# Shaping a minibinder against a SirA family protein

The surface this binder covers on its target, a SirA family protein from Alphaproteobacteria, is built mostly from two helices and an adjoining loop. A proline and nearby leucines make an exposed nonpolar patch, with lysine and arginine along one side and an aspartate and a histidine on the other.

Target sequence: MQDSHDIVTTLDLTGLKCPLPVLKARRAVKAMADQGETGVIAVLADDPAAPLDFQHFCDTSGLALLRNDAEGGVFTLHIEVRADSLQGN

Starting binder, a helical protein of 92 residues: SNLSPEERLDRATFNLDLRMFLRTLKKLSSAEQVKLVLEFLEELHENFPKSMHKMQNERAMKIGFKVMKKRGASAKELAKAKAIGAKFKAKQ

A model of the two together, with the target as the first chain:
Amino acid sequence: MQDSHDIVTTLDLTGLKCPLPVLKARRAVKAMADQGETGVIAVLADDPAAPLDFQHFCDTSGLALLRNDAEGGVFTLHIEVRADSLQGN
Amino acid sequence: SNLSPEERLDRATFNLDLRMFLRTLKKLSSAEQVKLVLEFLEELHENFPKSMHKMQNERAMKIGFKVMKKRGASAKELAKAKAIGAKFKAKQ
């Protein structure tokens, strides 16, 4: 909601090929939303398909992708989670 | 059919994941394909545990076994995939 978003968890998903990073991130999003938590899940991934795969995941799931940066072949992605995340709205 | 909005989202999400899985398989060696199948089936079980996902999980299991057999998966690897399927059926 405000400008600062607390990172609740960081997932190091480097070494995994798509769609594994998104599937693991989806589990984390659902667990967090099921507990009524709001915040950010940070993801590290290095499959070149990951930025596009995560953008598609966030778009289809109604999630905000707050950060999508690359450095040294590693992507850093930030997914905003709200209590109503993954509800199909 | 008469799916709820949540069920439609889950079905769309599963179909996208399956499509990405199949695309990734085409880029891998046979050994890497067997490994990806096992990891993918494990993650599907964790992501879609409810009985409402029975058809999607059965489809993924069928595709996964076909790939593993075609690519010469060991008996241990086939048994691992079978165990994943059995866990899912027990929860349905």
């Amino acid at each position: 909601m405000q400008d600062s978003h607390d990172i609740v968890t960081t997932l190091d998903l480097t070494g995994l090929k798509c769609p594994l990073p998104v599937l693991k991130a989806r589990r984390a999003v659902k667990a967090m939303a099921d507990q009524g938590e709001t915040g950010v899940i940070a993801v590290l991934a290095d499959d070149p398909a990951a930025p596009l795969d995560f953008q598609h995941f966030c778009d289809t799931s109604g999630l905000a992708l707050l950060r999508n940066d690359a450095e040294g072949g590693v992507f850093t992605l930030h997914i905003e989670v709200r209590a109503d995340s993954l509800q199909g709205n | 059919s008469n799916l709820s909005p949540e069920e439609r989202l889950d079905r769309a999400t599963f179909n996208l994941d399956l499509r990405m899985f199949l695309r990734t398989l085409k880029k891998l060696s046979s050994a890497e394909q067997v490994k990806l199948v096992l990891e993918f089936l494990e993650e599907l079980h964790e992501n879609f545990p409810k009985s409402m996902h029975k058809m999607q999980n059965e489809r993924a299991m069928k595709i996964g076994f076909k790939v593993m057999k075609k690519r010469g998966a060991s008996a241990k690897e086939l048994a691992k995939a079978k165990a994943i399927g059995a866990k899912f059926k027990a929860k349905q």

The binder lays its first two helices across target Pro19, Leu20 and Leu23. Each trial makes a mutation in the working design, the best binder so far, and is judged against it. All structures and binding outcomes here come from computation, not from experiment.

## 1. F21V

F21V, in helix 1, gives a predicted loss. Binder Phe21 rests against target Pro19, and valine still reaches that ring, while binder Met20 picks up target Cys18. An aromatic face stacks well on proline, and the short, branched valine probably covers it less fully.

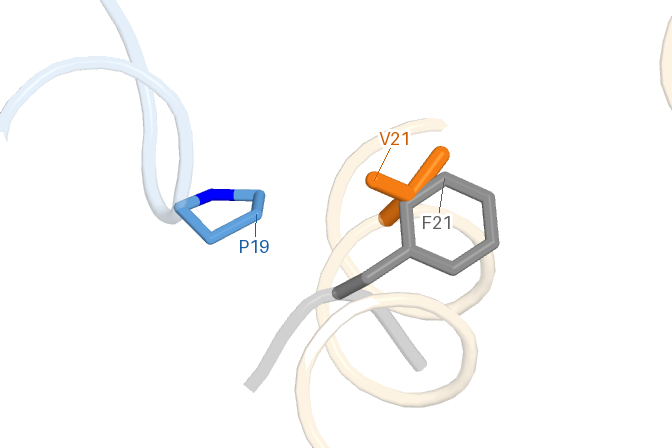
F21V beside target Pro19, with the old side chain gray, the new one orange and the target blue. In every panel, a dashed line is a polar contact in that particular model; some don't hold up in repeat predictions, and the text doesn't count them.

## 2. E46K

In helix 2, E46K brings a large predicted gain and joins the working design. Both side chains lie against target Arg27, and lysine puts like charges close together, so the local chemistry does not explain the result. Elsewhere, binder Asn47 gains contact with Arg27, and binder Thr24 shifts its packing from target Lys17 to Cys18. The benefit may come from a small resettling of the interface.

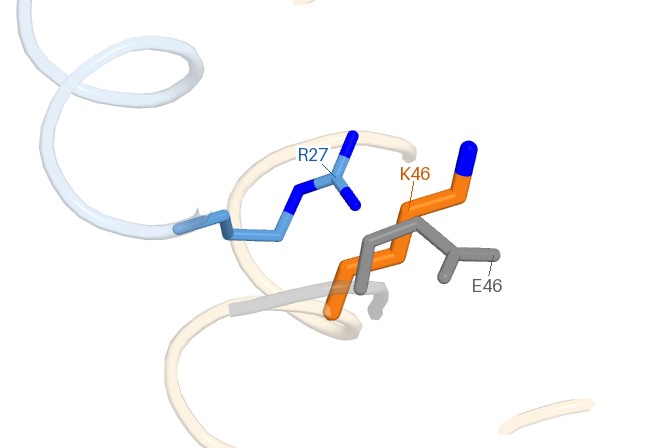
E46K next to target Arg27.

## 3. E43R

A large predicted loss follows from E43R. Binder Glu43, on helix 2, lies along target Leu20, Leu23 and Lys24 and forms salt bridges with Lys24 and Arg27. With arginine, the binder can no longer be placed reliably. The likely cause is that attraction to this basic pair turns into repulsion.

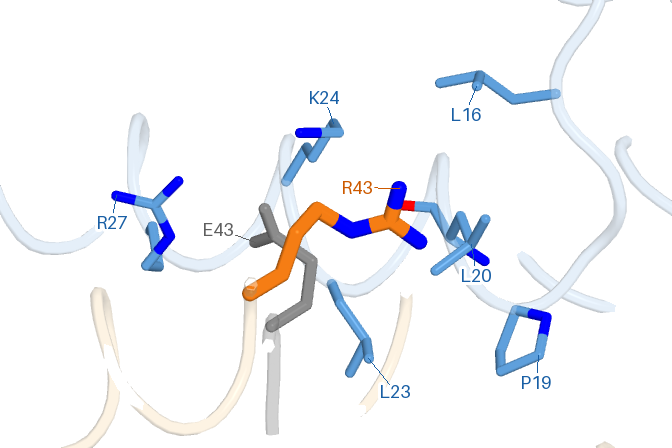
E43R laid onto the earlier pose, near target Leu20, Leu23, Lys24 and Arg27.

## 4. N47L

N47L, at the end of helix 2, comes out as a predicted loss. Binder Asn47 hydrogen bonds to target Arg26 and to the backbone of target Leu23. Leucine fits against target Leu23, Arg26 and Arg27, but its side chain cannot make those bonds, and packing apparently does not replace them.

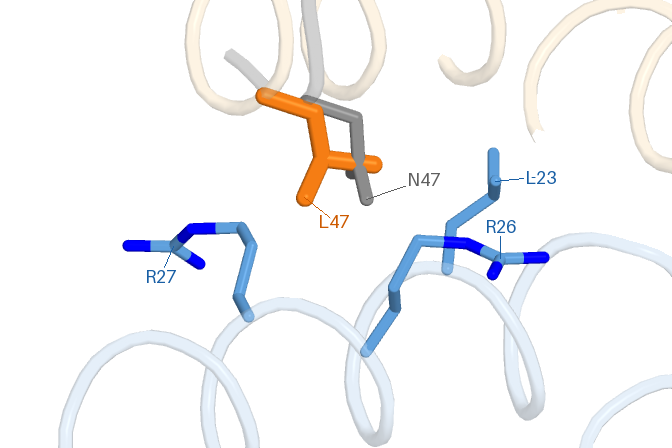
N47L among target Leu23, Arg26 and Arg27.

## 5. L36E

With L36E, the predicted loss is large. Binder Leu36, on helix 2, meets target Leu20, whereas the glutamate variant has no dependable modelled complex. A carboxylate pressed against leucine would shed water without finding a polar partner, which plausibly accounts for the damage.

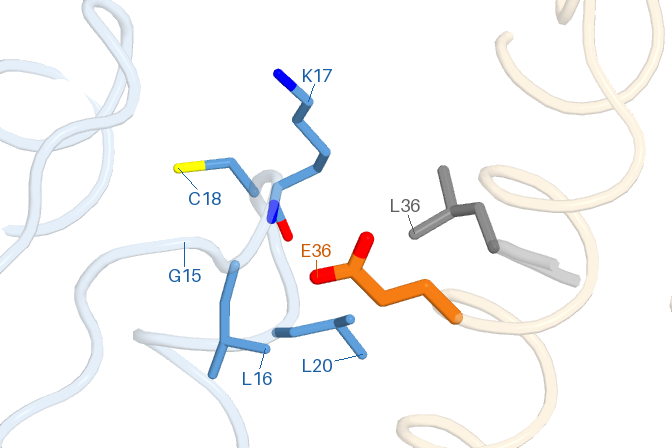
L36E superimposed on the earlier pose, near target Lys17, Cys18 and Leu20.

## 6. L9D

L9D produces a predicted loss. Early in helix 1, binder Leu9 leans on target Thr60, while aspartate finds no lasting partner. The shorter, charged side chain presumably prefers solvent, leaving this end of the helix less well anchored.

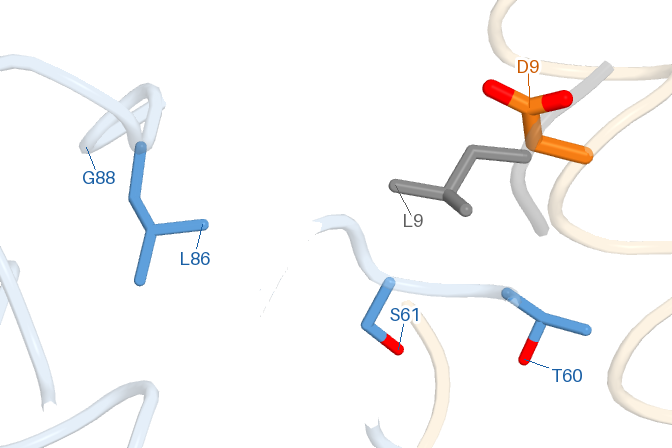
L9D with target Thr60, Ser61, Leu86 and Gly88.

## 7. R23L

The outcome for R23L is a predicted loss. Binder Arg23, on helix 1, forms a salt bridge with target Asp53, and leucine holds no contact in its place. Binder Thr24 also slips from target Cys18 back to Lys17, and binder Asn47 loses its packing against target Arg27. The charge pair may help set how the binder sits.

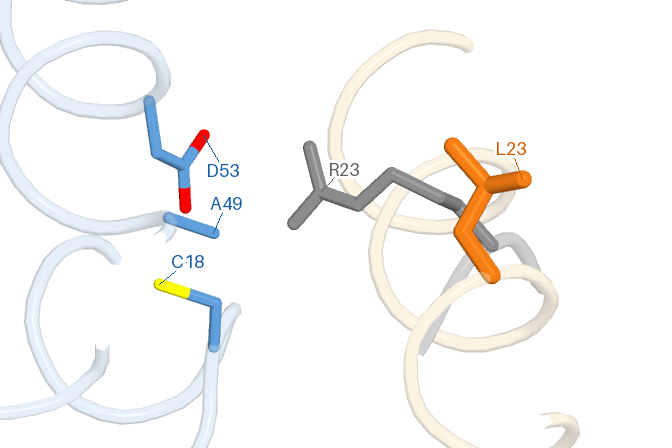
R23L near target Cys18, Ala49 and Asp53.

## 8. L28K

L28K, in the loop after helix 1, causes a large predicted loss. Binder Leu28 only grazes target Lys17, yet lysine here leaves the binding geometry uncertain. So light a contact hardly explains an effect this size. Repulsion between the lysines or a disturbed binder loop could contribute.

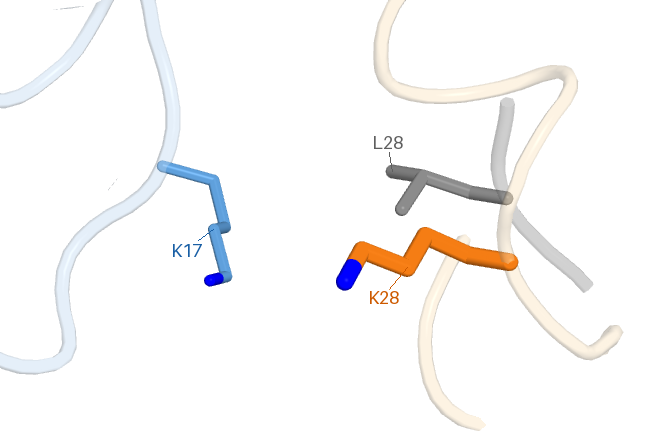
L28K beside target Lys17.

## 9. M20K

For M20K, the result is a large predicted loss. Binder Met20 extends from helix 1 over target Pro19, Val22 and Asp53. Lysine keeps Pro19, adds Cys18 and forms a salt bridge with Asp53, but gives up Val22. Meanwhile binder Arg23 loses its own bridge to Asp53, and binder Leu9 and Thr13 come away from target Thr60 and Arg26, respectively. The new charge pair seems to displace an existing one while spoiling the fit along the helix.

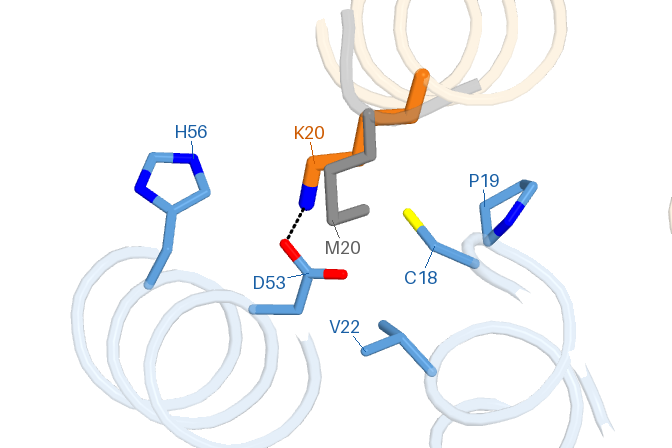
M20K among target Cys18, Pro19, Val22, Asp53 and His56.

## 10. R23E

R23E leads to a large predicted loss. The salt bridge to target Asp53 disappears, glutamate makes no persistent contact, and binder Leu9 leaves target Thr60. New contacts from binder Met20 and Leu28 to target Cys18 and Lys17 do not compensate. Leucine at this position merely removes an attraction, whereas glutamate probably adds repulsion from Asp53, consistent with its greater cost.

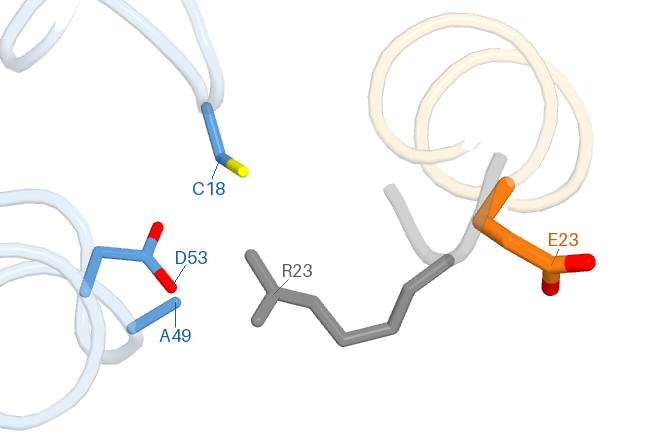
R23E near target Cys18, Ala49 and Asp53.

## 11. L16M

L16M registers a predicted loss. Either side chain reaches from helix 1 to target His56, but with methionine, binder Leu9 and Thr13 lose target Thr60 and Arg26, and binder Thr24 trades target Cys18 for Lys17. Branched leucine may seat the helix better than flexible methionine does.

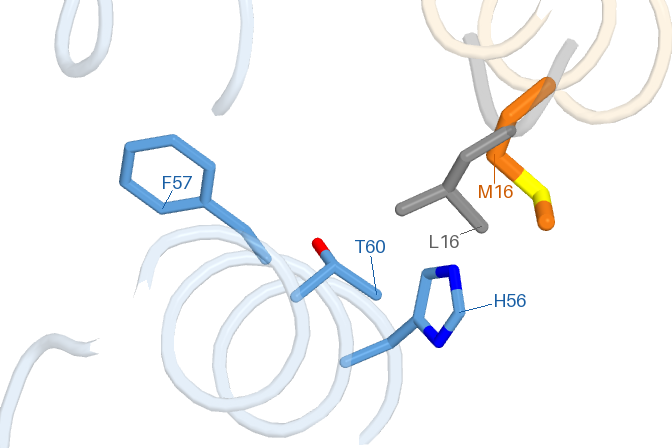
L16M facing target His56, Phe57 and Thr60.

## 12. F21D

A large predicted loss accompanies F21D. The binder gives up the ring that covers target Pro19, and no trustworthy arrangement of the complex emerges. Taken with valine, this suggests an order of preference: a broad aromatic face, then a small nonpolar group, with an acid well behind.

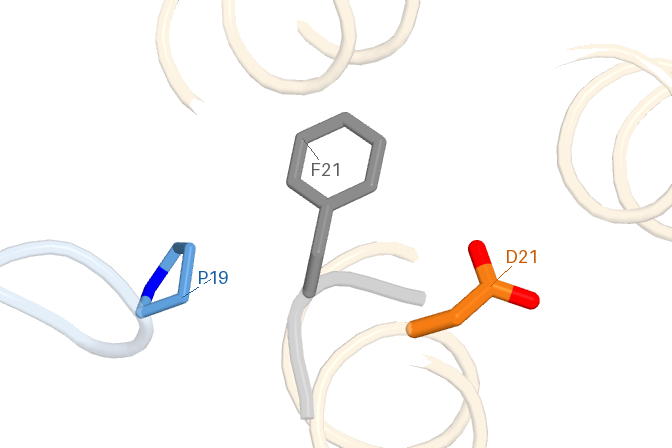
F21D beside target Pro19.

## 13. D17L

D17L yields a predicted gain and is carried forward alongside E46K. Binder Asp17, on helix 1, touches target Leu23 and forms a salt bridge with target Arg26. Leucine gives up the bridge and nestles against both Val22 and Leu23, probably a better match for this nonpolar spot on the target.

The start of the helix also engages. Binder Pro5 meets target Gly88, and binder Glu6 makes a salt bridge with target Lys30 and a backbone-to-backbone hydrogen bond with target Gln87, although binder Thr13 loses Arg26. Some of the benefit may arise from these more distant changes.

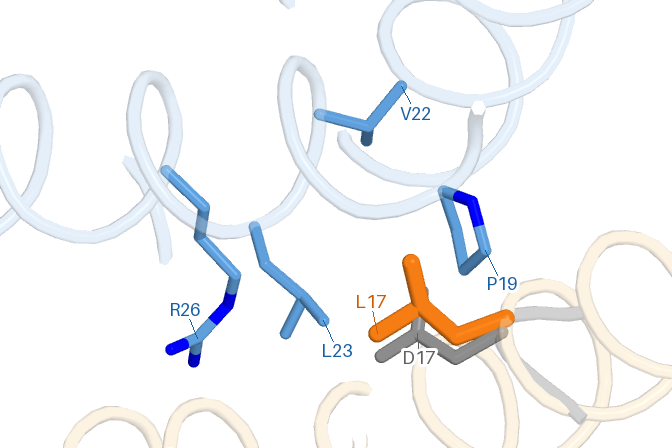
D17L among target Pro19, Val22, Leu23 and Arg26.

## 14. K27N

K27N leaves predicted binding essentially unchanged. Neither side chain, at the end of helix 1, stays in touch with the target. Binder Thr24 loses its packing against target Cys18 at no evident cost, and the working design keeps Lys27.

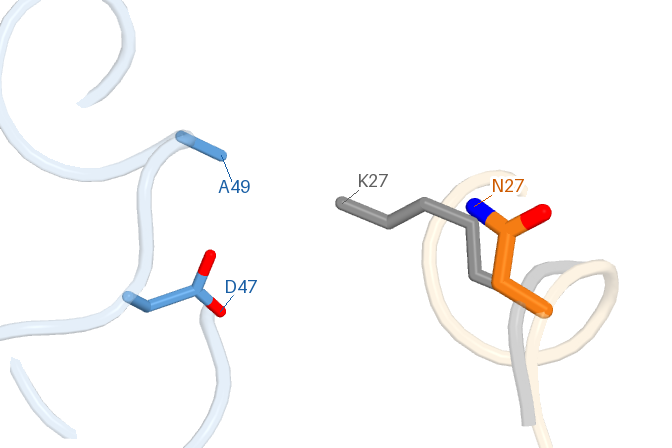
K27N with target Asp47 and Ala49.

## 15. F65Y

No appreciable predicted gain or loss comes from F65Y, and it is not kept. Binder Phe65 sits on helix 3, away from the interface, so the added hydroxyl of tyrosine has no target partner.

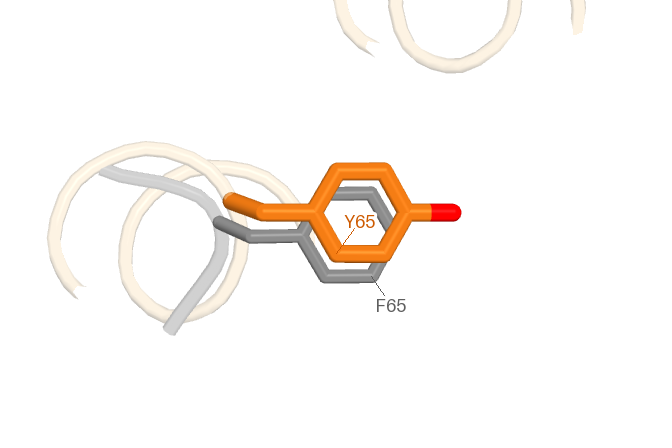
F65Y, with no target residue close enough to draw.

## 16. R71K

The prediction for R71K is about level, so binder Arg71 stays. This helix 3 exchange preserves the positive charge, and neither residue engages the target.

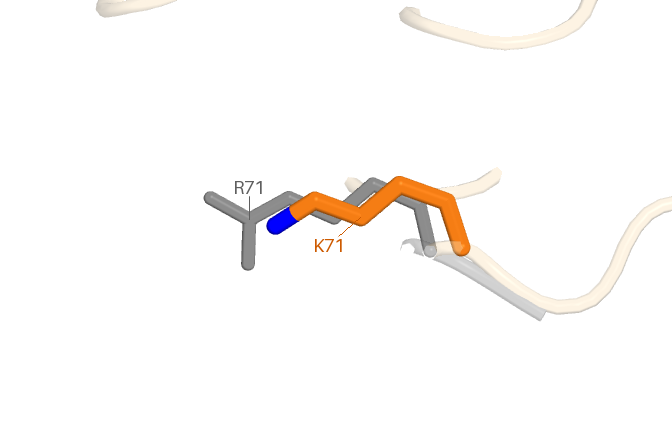
R71K, with no target residue within drawing range.

## 17. E39A

E39A is predicted to be neutral and is not adopted. Binder Glu39, on helix 2, touches target Leu20, and alanine does too. The contact probably needs only the part of the side chain nearest the backbone.

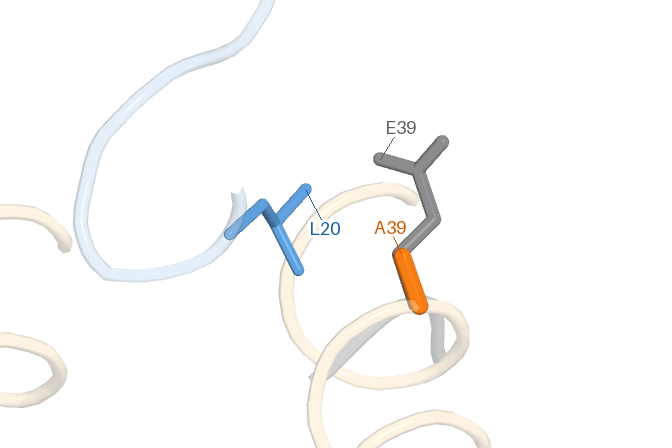
E39A beside target Leu20.

## 18. L17W

With L17W, predicted binding holds roughly steady. Tryptophan keeps the contacts with target Val22 and Leu23 and reaches target Arg26, while binder Asn47 loses its packing against Leu23. These changes may offset each other. The site evidently accepts a larger nonpolar group, but the working design retains Leu17.

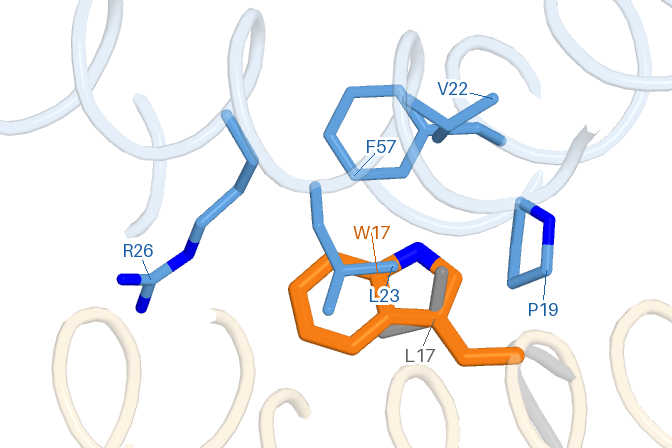
L17W among target Pro19, Val22, Leu23, Arg26 and Phe57.

## 19. D10N

D10N makes little predicted difference and is left out. Binder Asp10, on helix 1, forms a salt bridge with target Arg26, which asparagine replaces with a hydrogen bond. A neutral polar partner appears to be enough here.

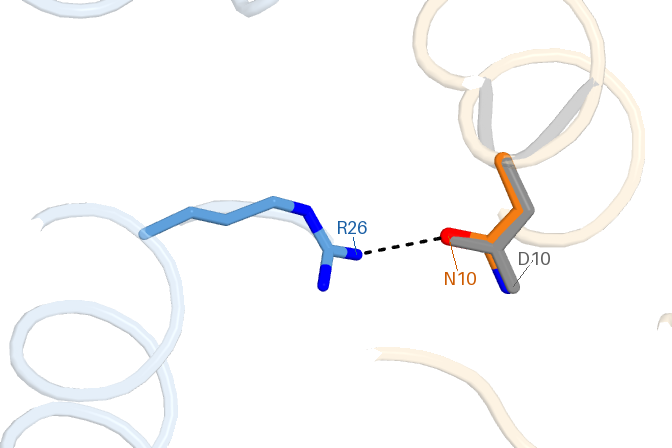
D10N next to target Arg26.

## What this target wants

The best design overall carries D17L+E46K. It shows a large predicted gain over the start, and its interface is modelled with confidence.

Final sequence: SNLSPEERLDRATFNLLLRMFLRTLKKLSSAEQVKLVLEFLEELHKNFPKSMHKMQNERAMKIGFKVMKKRGASAKELAKAKAIGAKFKAKQ

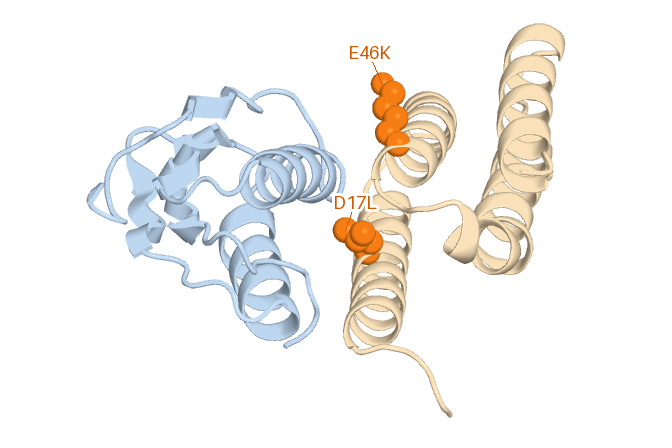
The whole final complex, with the target pale blue, the binder pale orange and the D17L+E46K side chains as orange spheres.

The predictions favor nonpolar cover for the target patch of Pro19, Leu20, Val22 and Leu23. On the binder, that means an aromatic ring at 21, methionine at 20, leucine or tryptophan at 17 and leucine at 36. Binder Leu9 and Leu16 extend the fit toward target Thr60 and His56, and Leu28 is preferred in the loop. The charges tried at binder positions 9, 20, 21, 28 and 36 are all disfavored, as are valine at 21 and methionine at 16.

Around that center, the predictions favor specific polar partners: binder Glu43 for target Lys24 and Arg27, binder Arg23 for target Asp53, and binder Asn47 for target Arg26 and the Leu23 backbone. Charge reversal at binder position 23 or 43 is especially costly. Position 46, however, prefers lysine to glutamate despite the neighboring target Arg27, so simple charge matching is an incomplete guide. Binder positions 10, 27, 39, 65 and 71 tolerate the substitutions tried, with no predicted benefit.